Interviewer: Which surface of the target does this binder cover?

Designer: A largely hydrophobic helical face and its neighboring loops, on the IprA winged helix-turn-helix domain-containing protein from Enterobacterales. The binder is a three-helix minibinder of 76 residues. All structures and outcomes here come from computer prediction, with nothing measured.

Interviewer: The target sequence is MRFRKPAHTIQILVDICEPVAQVLEFEAGKRLALSQAEENVIFLAQGGIQLYRRQDDLLISEIVAPYAFGIMHNRIESDYYYIKATGPTKFLTLPYDDFMKIAREHDLWETLFIVATHTVTYLIRRDVNLINRDRYNIVKSYLQDLNELPDEKKSKMTVTQYIVRRSGLSRSGVMGILSELKKGGYIVLKDGYLEYLADNIPNEF

The starting binder is ERSEYFEEAIELMEELFEELEESGNGDKDDEIAEKFLDAFELFFGSNFSSEKLKESLDEFNKLVFELIKLFDRRFN

That is our baseline until a mutant improves on it. Could I68L/D72Q weaken the interaction?

Designer: Yes, it likely weakens it greatly. In the baseline's third helix, I68 nestles against the target's H73, N74 and L123, while D72 touches target Y80 and hydrogen-bonds to Y81. The mutant cannot be placed reliably, so its contacts are unknown.

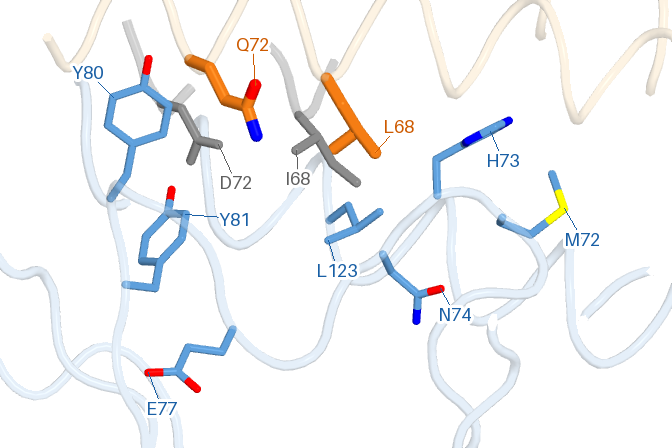
I68L/D72Q near target H73, Y80 and Y81, with old side chains gray, new ones orange and target residues blue. Each close-up shows one of several predicted models, with close polar atoms joined by dashes; the text counts only contacts that most of the models share.

Interviewer: Does F36A/L57I/R74K outperform the baseline?

Designer: No, it is predicted to bind far worse, with no dependable placement. Originally, F36 meets target V120, L57 meets target M72, W109 and L112, and R74 meets target I131. Losing a ring or moving a side chain's branch point could loosen that fit.

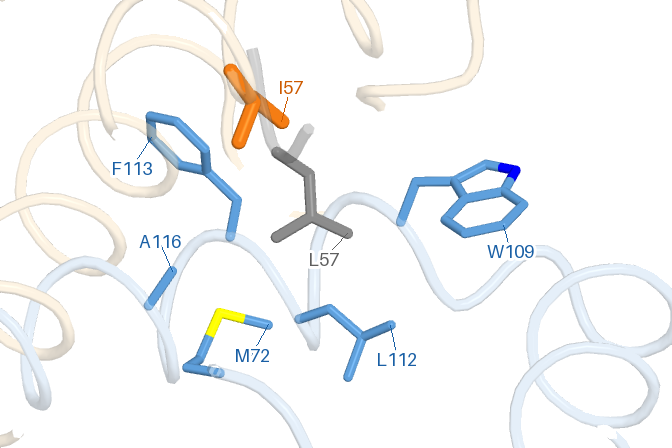
L57I, overlaid on the baseline pose, near target M72, W109 and L112.

Interviewer: Would L57F/F71L/F75L leave binding unaffected?

Designer: No, predicted binding rises, and this becomes the baseline. F57 keeps leucine's partners and adds target M100 and F113, suggesting that this hydrophobic pocket has room for a ring. Farther along the helix, L71 keeps target D127 and trades R126 and L130 for L123. L75 loses a backbone hydrogen bond to target R53 but adds I131 alongside L130. The three changes share the credit.

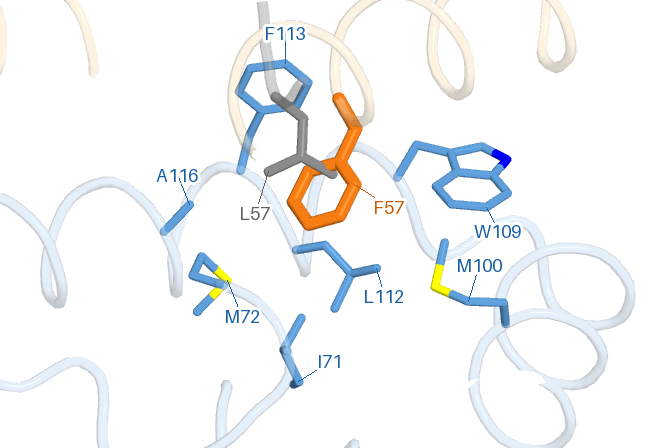
L57F among target M72, M100, W109, L112 and F113.

Interviewer: Could L16H/F57Y weaken the interaction?

Designer: Yes, a large loss is expected. In the first helix, H16 gives up target T121 and R125, instead reaching V128 and hydrogen-bonding to D127. Y57 bonds to the backbone of target I71 but loses M100. The new hydrogen bonds may not repay the cost of burying polar groups.

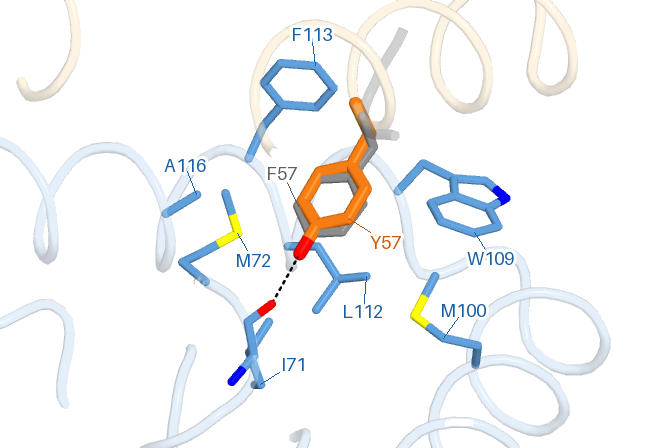
F57Y near target I71, M72 and M100.

Interviewer: Does S56D/F57N/F65Y bind better than the baseline?

Designer: No, it should be far weaker, and its position on the target is uncertain. In the baseline, S56 grazes target F113 and F65 rests on target H73. My suspicion falls on adding a charge beside the hydrophobic pocket while replacing its ring with a small amide.

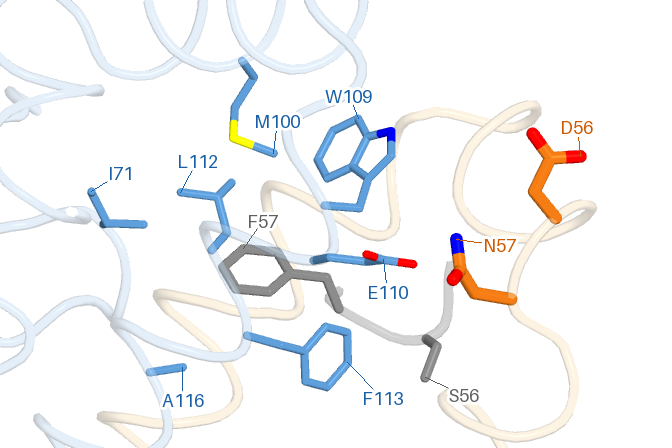
F57N/S56D, overlaid on the baseline pose, near target W109 and F113.

Interviewer: Is binding indifferent to L16E/F60Y/N61I?

Designer: No, predicted binding drops sharply. Of leucine's partners, E16 retains only target I124. Y60 hydrogen-bonds to target T117 but leaves A116 and V120. I61 cannot make asparagine's hydrogen bonds to target Y96 and the I71 backbone. Each change plausibly mismatches the polarity of its site.

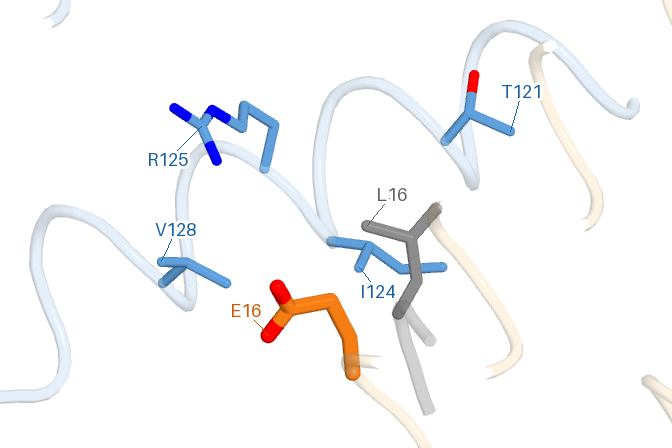
L16E near target T121, I124 and R125.

Interviewer: Might E51D/N76D weaken the interaction?

Designer: Yes, it likely does. Binder position 51 has no lasting contact either way. At the binder's tip, D76 only brushes target Y80, where asparagine lay against it, and neighboring L75 loses target I131. A charge may suit that aromatic surface less than an amide.

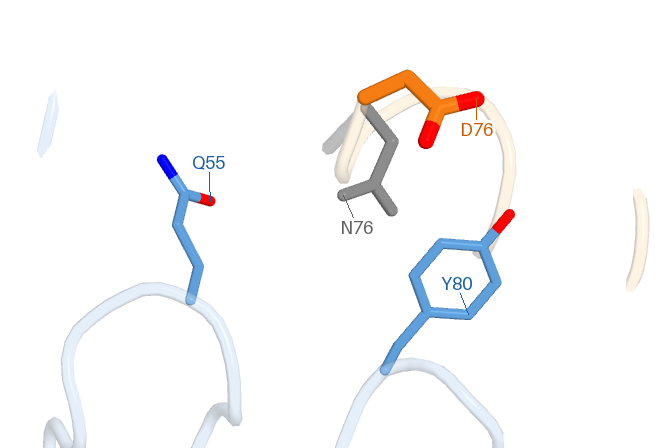
N76D near target Q55 and Y80.

Interviewer: Does R2P/E31V/L71V outperform the baseline?

Designer: No, it falls far short in the prediction. Proline removes the binder's salt bridge from R2 to target E110. V71 keeps target D127 but loses L123, perhaps because it is too short. Binder position 31 stays out of the interface.

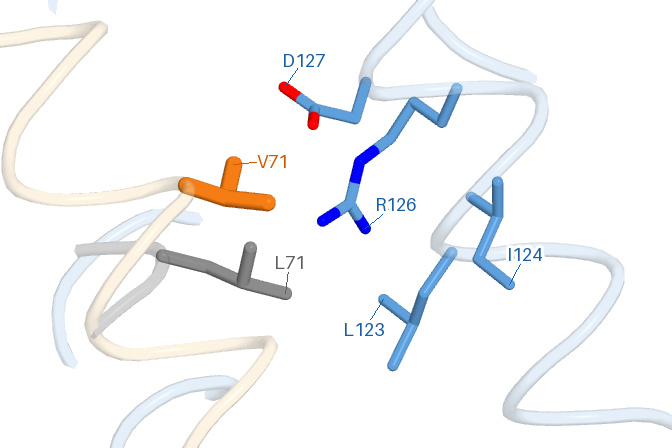
L71V near target L123 and D127.

Interviewer: Would F57Y/L71I/R74M leave binding as it is?

Designer: No, a steep drop is predicted. Y57 loses target M72, M100 and W109, I71 swaps target L123 for I124, and M74 cannot form arginine's salt bridge with target D127. Both Y57 mutants fare badly, hinting that the pocket disfavors a hydroxyl, though each carries other changes.

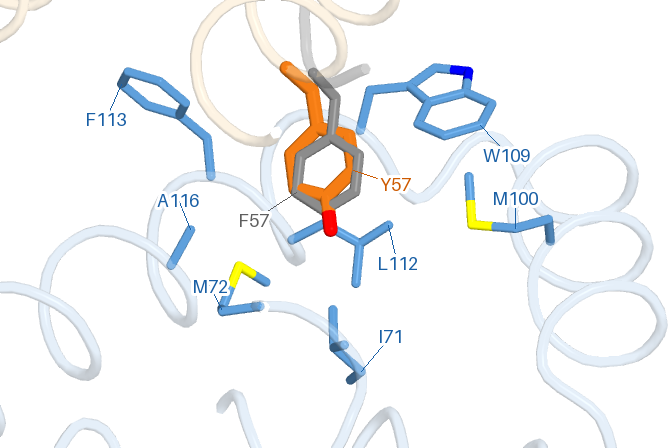
F57Y near target M72, W109, L112 and F113.

Interviewer: Could E8L/L20A/F40I weaken binding?

Designer: Yes, probably severely, and no trustworthy complex emerges. In the baseline, E8 skims target R2, and L20 skims target I124, D127 and V128. F40, in the second helix, lies against target T117. Shrinking L20 and F40 might also disturb the binder's own core.

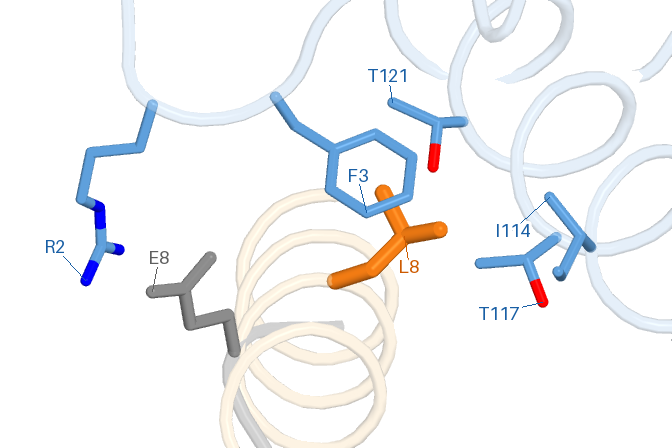
E8L, overlaid on the baseline pose, near target R2 and F3.

Interviewer: Does L16V/F65Y beat the baseline?

Designer: Yes, it is predicted to bind better and becomes the new baseline. V16 still meets target I124 and R125, and Y65 stays on target H73. Nearby, the binder's E15 and E19 gain salt bridges to target R125, and its F17 reaches target V120. A smaller hydrophobic residue may let the first helix settle closer, although Y65 could contribute too.

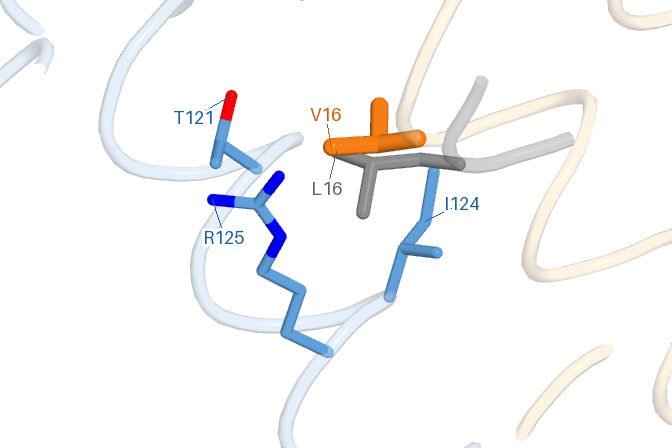
L16V near target T121, I124 and R125.

Interviewer: Would F6L/D72Q leave binding unaffected?

Designer: No, it should fall substantially. F6 has no persistent contact in this baseline, and L6 just grazes target E110. Q72 touches target Y80 as aspartate does. These contacts don't explain the loss.

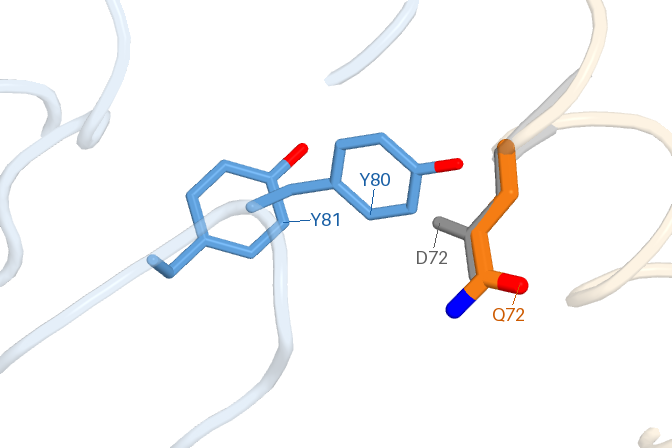
D72Q near target Y80 and Y81.

Interviewer: Could F6L/L12D weaken the interaction?

Designer: Yes, a major weakening is likely. L6 now reaches target F113 and I114, while D12 exchanges leucine's contacts with target F3 and T121 for a salt bridge to R4. The binder's Y5 also leaves target F3 and I114. The salt bridge may be a poor substitute for that hydrophobic packing.

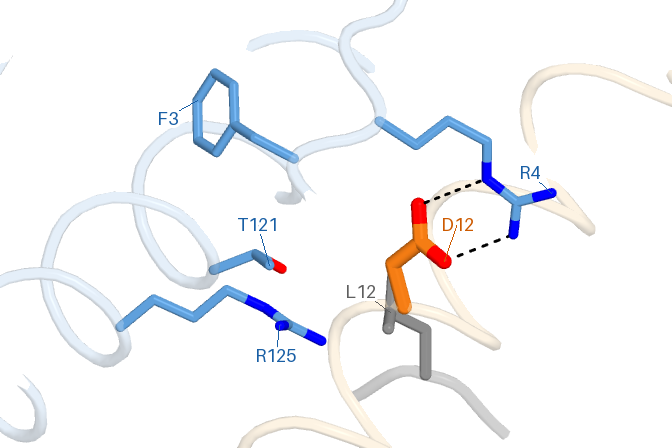
L12D near target F3, R4 and T121.

Interviewer: Does V16W/F40Q/I68L improve on the baseline?

Designer: No, predicted binding is far poorer, with no clear docking arrangement. Tryptophan may crowd target I124 and R125, and glutamine replaces a hydrophobic ring beside target T117. I68L again reshapes the side chain facing target H73 and L123, but the effects can't be separated.

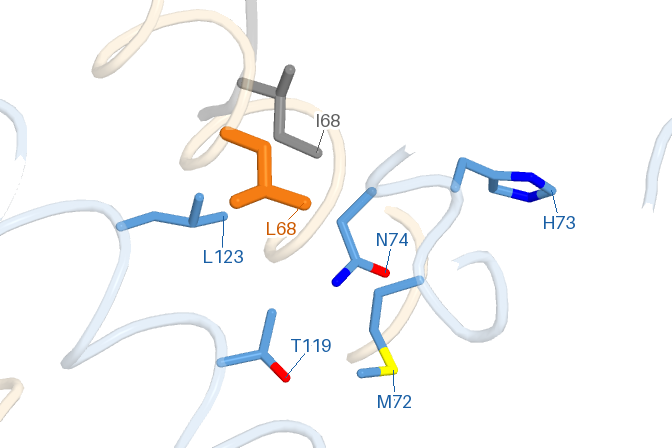
I68L, overlaid on the baseline pose, near target H73, N74 and L123.

Interviewer: Is binding unchanged by F44W/D58Y/R74K?

Designer: No, it is expected to drop steeply. In the baseline, F44 meets target F113, D58 brushes target M100, and R74 pairs with target D127. Lysine keeps the charge, and the larger rings might crowd the interface, but the mutant's placement is too uncertain to tell.

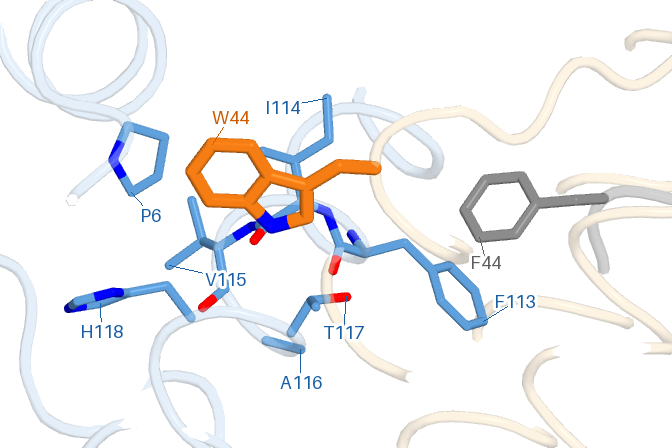
F44W, overlaid on the baseline pose, near target F113, I114 and T117.

Interviewer: Could A9K/L53K/K54E weaken the interaction?

Designer: Unlikely. It should strengthen it, so this becomes the baseline. K54 sits near the like charge of target R104, whereas E54 forms a salt bridge with it and still touches W109. K53 preserves leucine's contact with target W109, presumably through its hydrocarbon stem. K9 hydrogen-bonds to the backbone of target R2, where alanine only grazed T117. Turning repulsion into attraction is a plausible explanation, though it isn't tested alone.

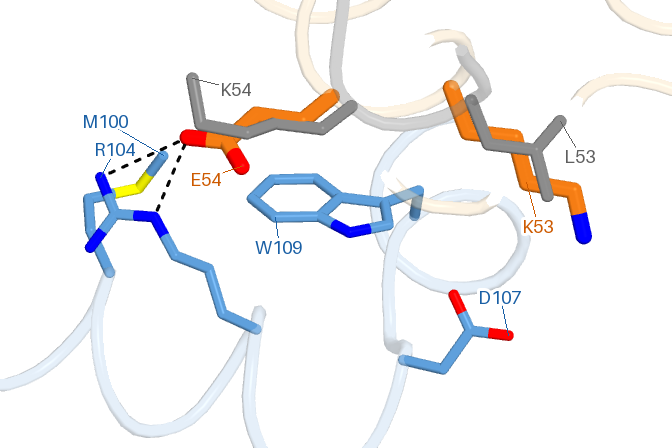
K54E/L53K near target R104 and W109.

Interviewer: Does R2L/G26Y/R74M outperform the baseline?

Designer: No, it is predicted to underperform, and the binder shifts position. L2 touches target E110 and I114, and M74 touches target I131, but the arginines' salt bridges to target E110 and D127 are gone. That may explain the decline. Y26, in a binder loop, finds no stable partner.

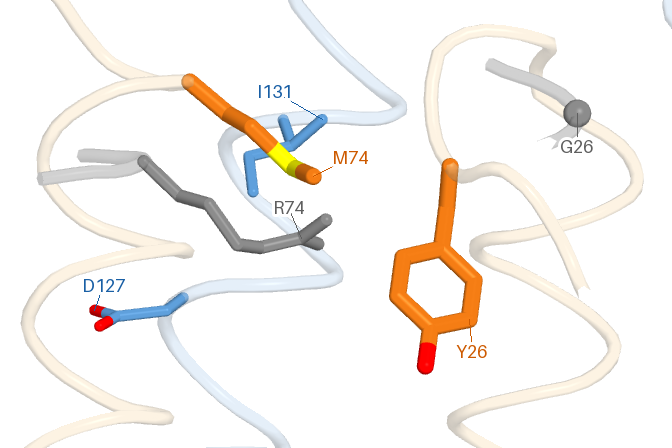
R74M/G26Y, with target D127 and I131.

Interviewer: Would Y5E/D72Q leave binding unaffected?

Designer: No, the predicted drop is large. E5 loses tyrosine's contact with target I114, a hydrophobic partner ill suited to a carboxylate. Q72 still touches target Y80. Every mutant containing D72Q fares much worse, but always alongside another change.

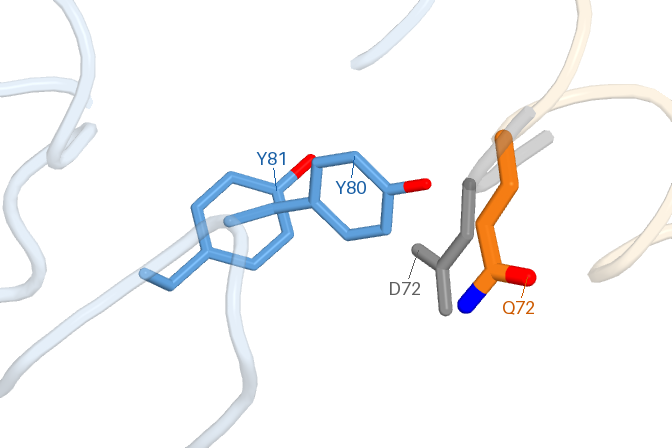
D72Q beside target Y80 and Y81.

Interviewer: Which design comes out best overall?

Designer: The one combining L57F/F71L/F75L, L16V/F65Y and A9K/L53K/K54E. It is predicted to bind far better than the starting binder, with a confidently modelled interface.

Its sequence is ERSEYFEEKIELMEEVFEELEESGNGDKDDEIAEKFLDAFELFFGSNFSSEKKEESFDEFNKLVYELIKLLDRRLN

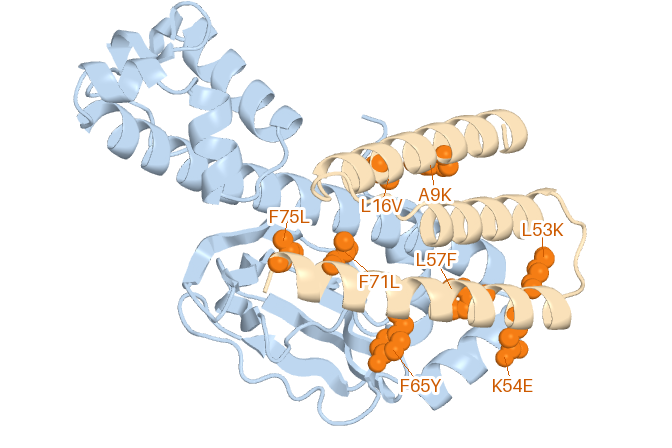
The final complex, with the target pale blue, the binder pale orange and changed side chains as orange spheres.

Interviewer: So what does this target want from a binder?

Designer: The predictions favor a hydrophobic center with matched charges around it. Binder F57 fills the pocket around target M72, W109, L112 and F113, flanked by F60 and a hydrogen-bonding N61. The binder's Y5, L12, compact V16 and second-helix phenylalanines cover the target helix from F113 to R125. Binder I68, L71 and L75 extend that cover across target L123 to I131, while D72 and N76 sit at target Y80.

At the rim, the favored pairs are binder R2 with target E110, binder E54 with target R104, binder R74 with target D127, and binder E19 with target R125.

The predictions argue against polar groups at binder positions 12, 16 and 57, extra bulk at 16, branching near the backbone at 71, and losing either arginine's salt bridge. Even mild-looking changes such as I68L and D72Q deserve caution. Because every mutant combines changes, these preferences for individual positions remain inferences.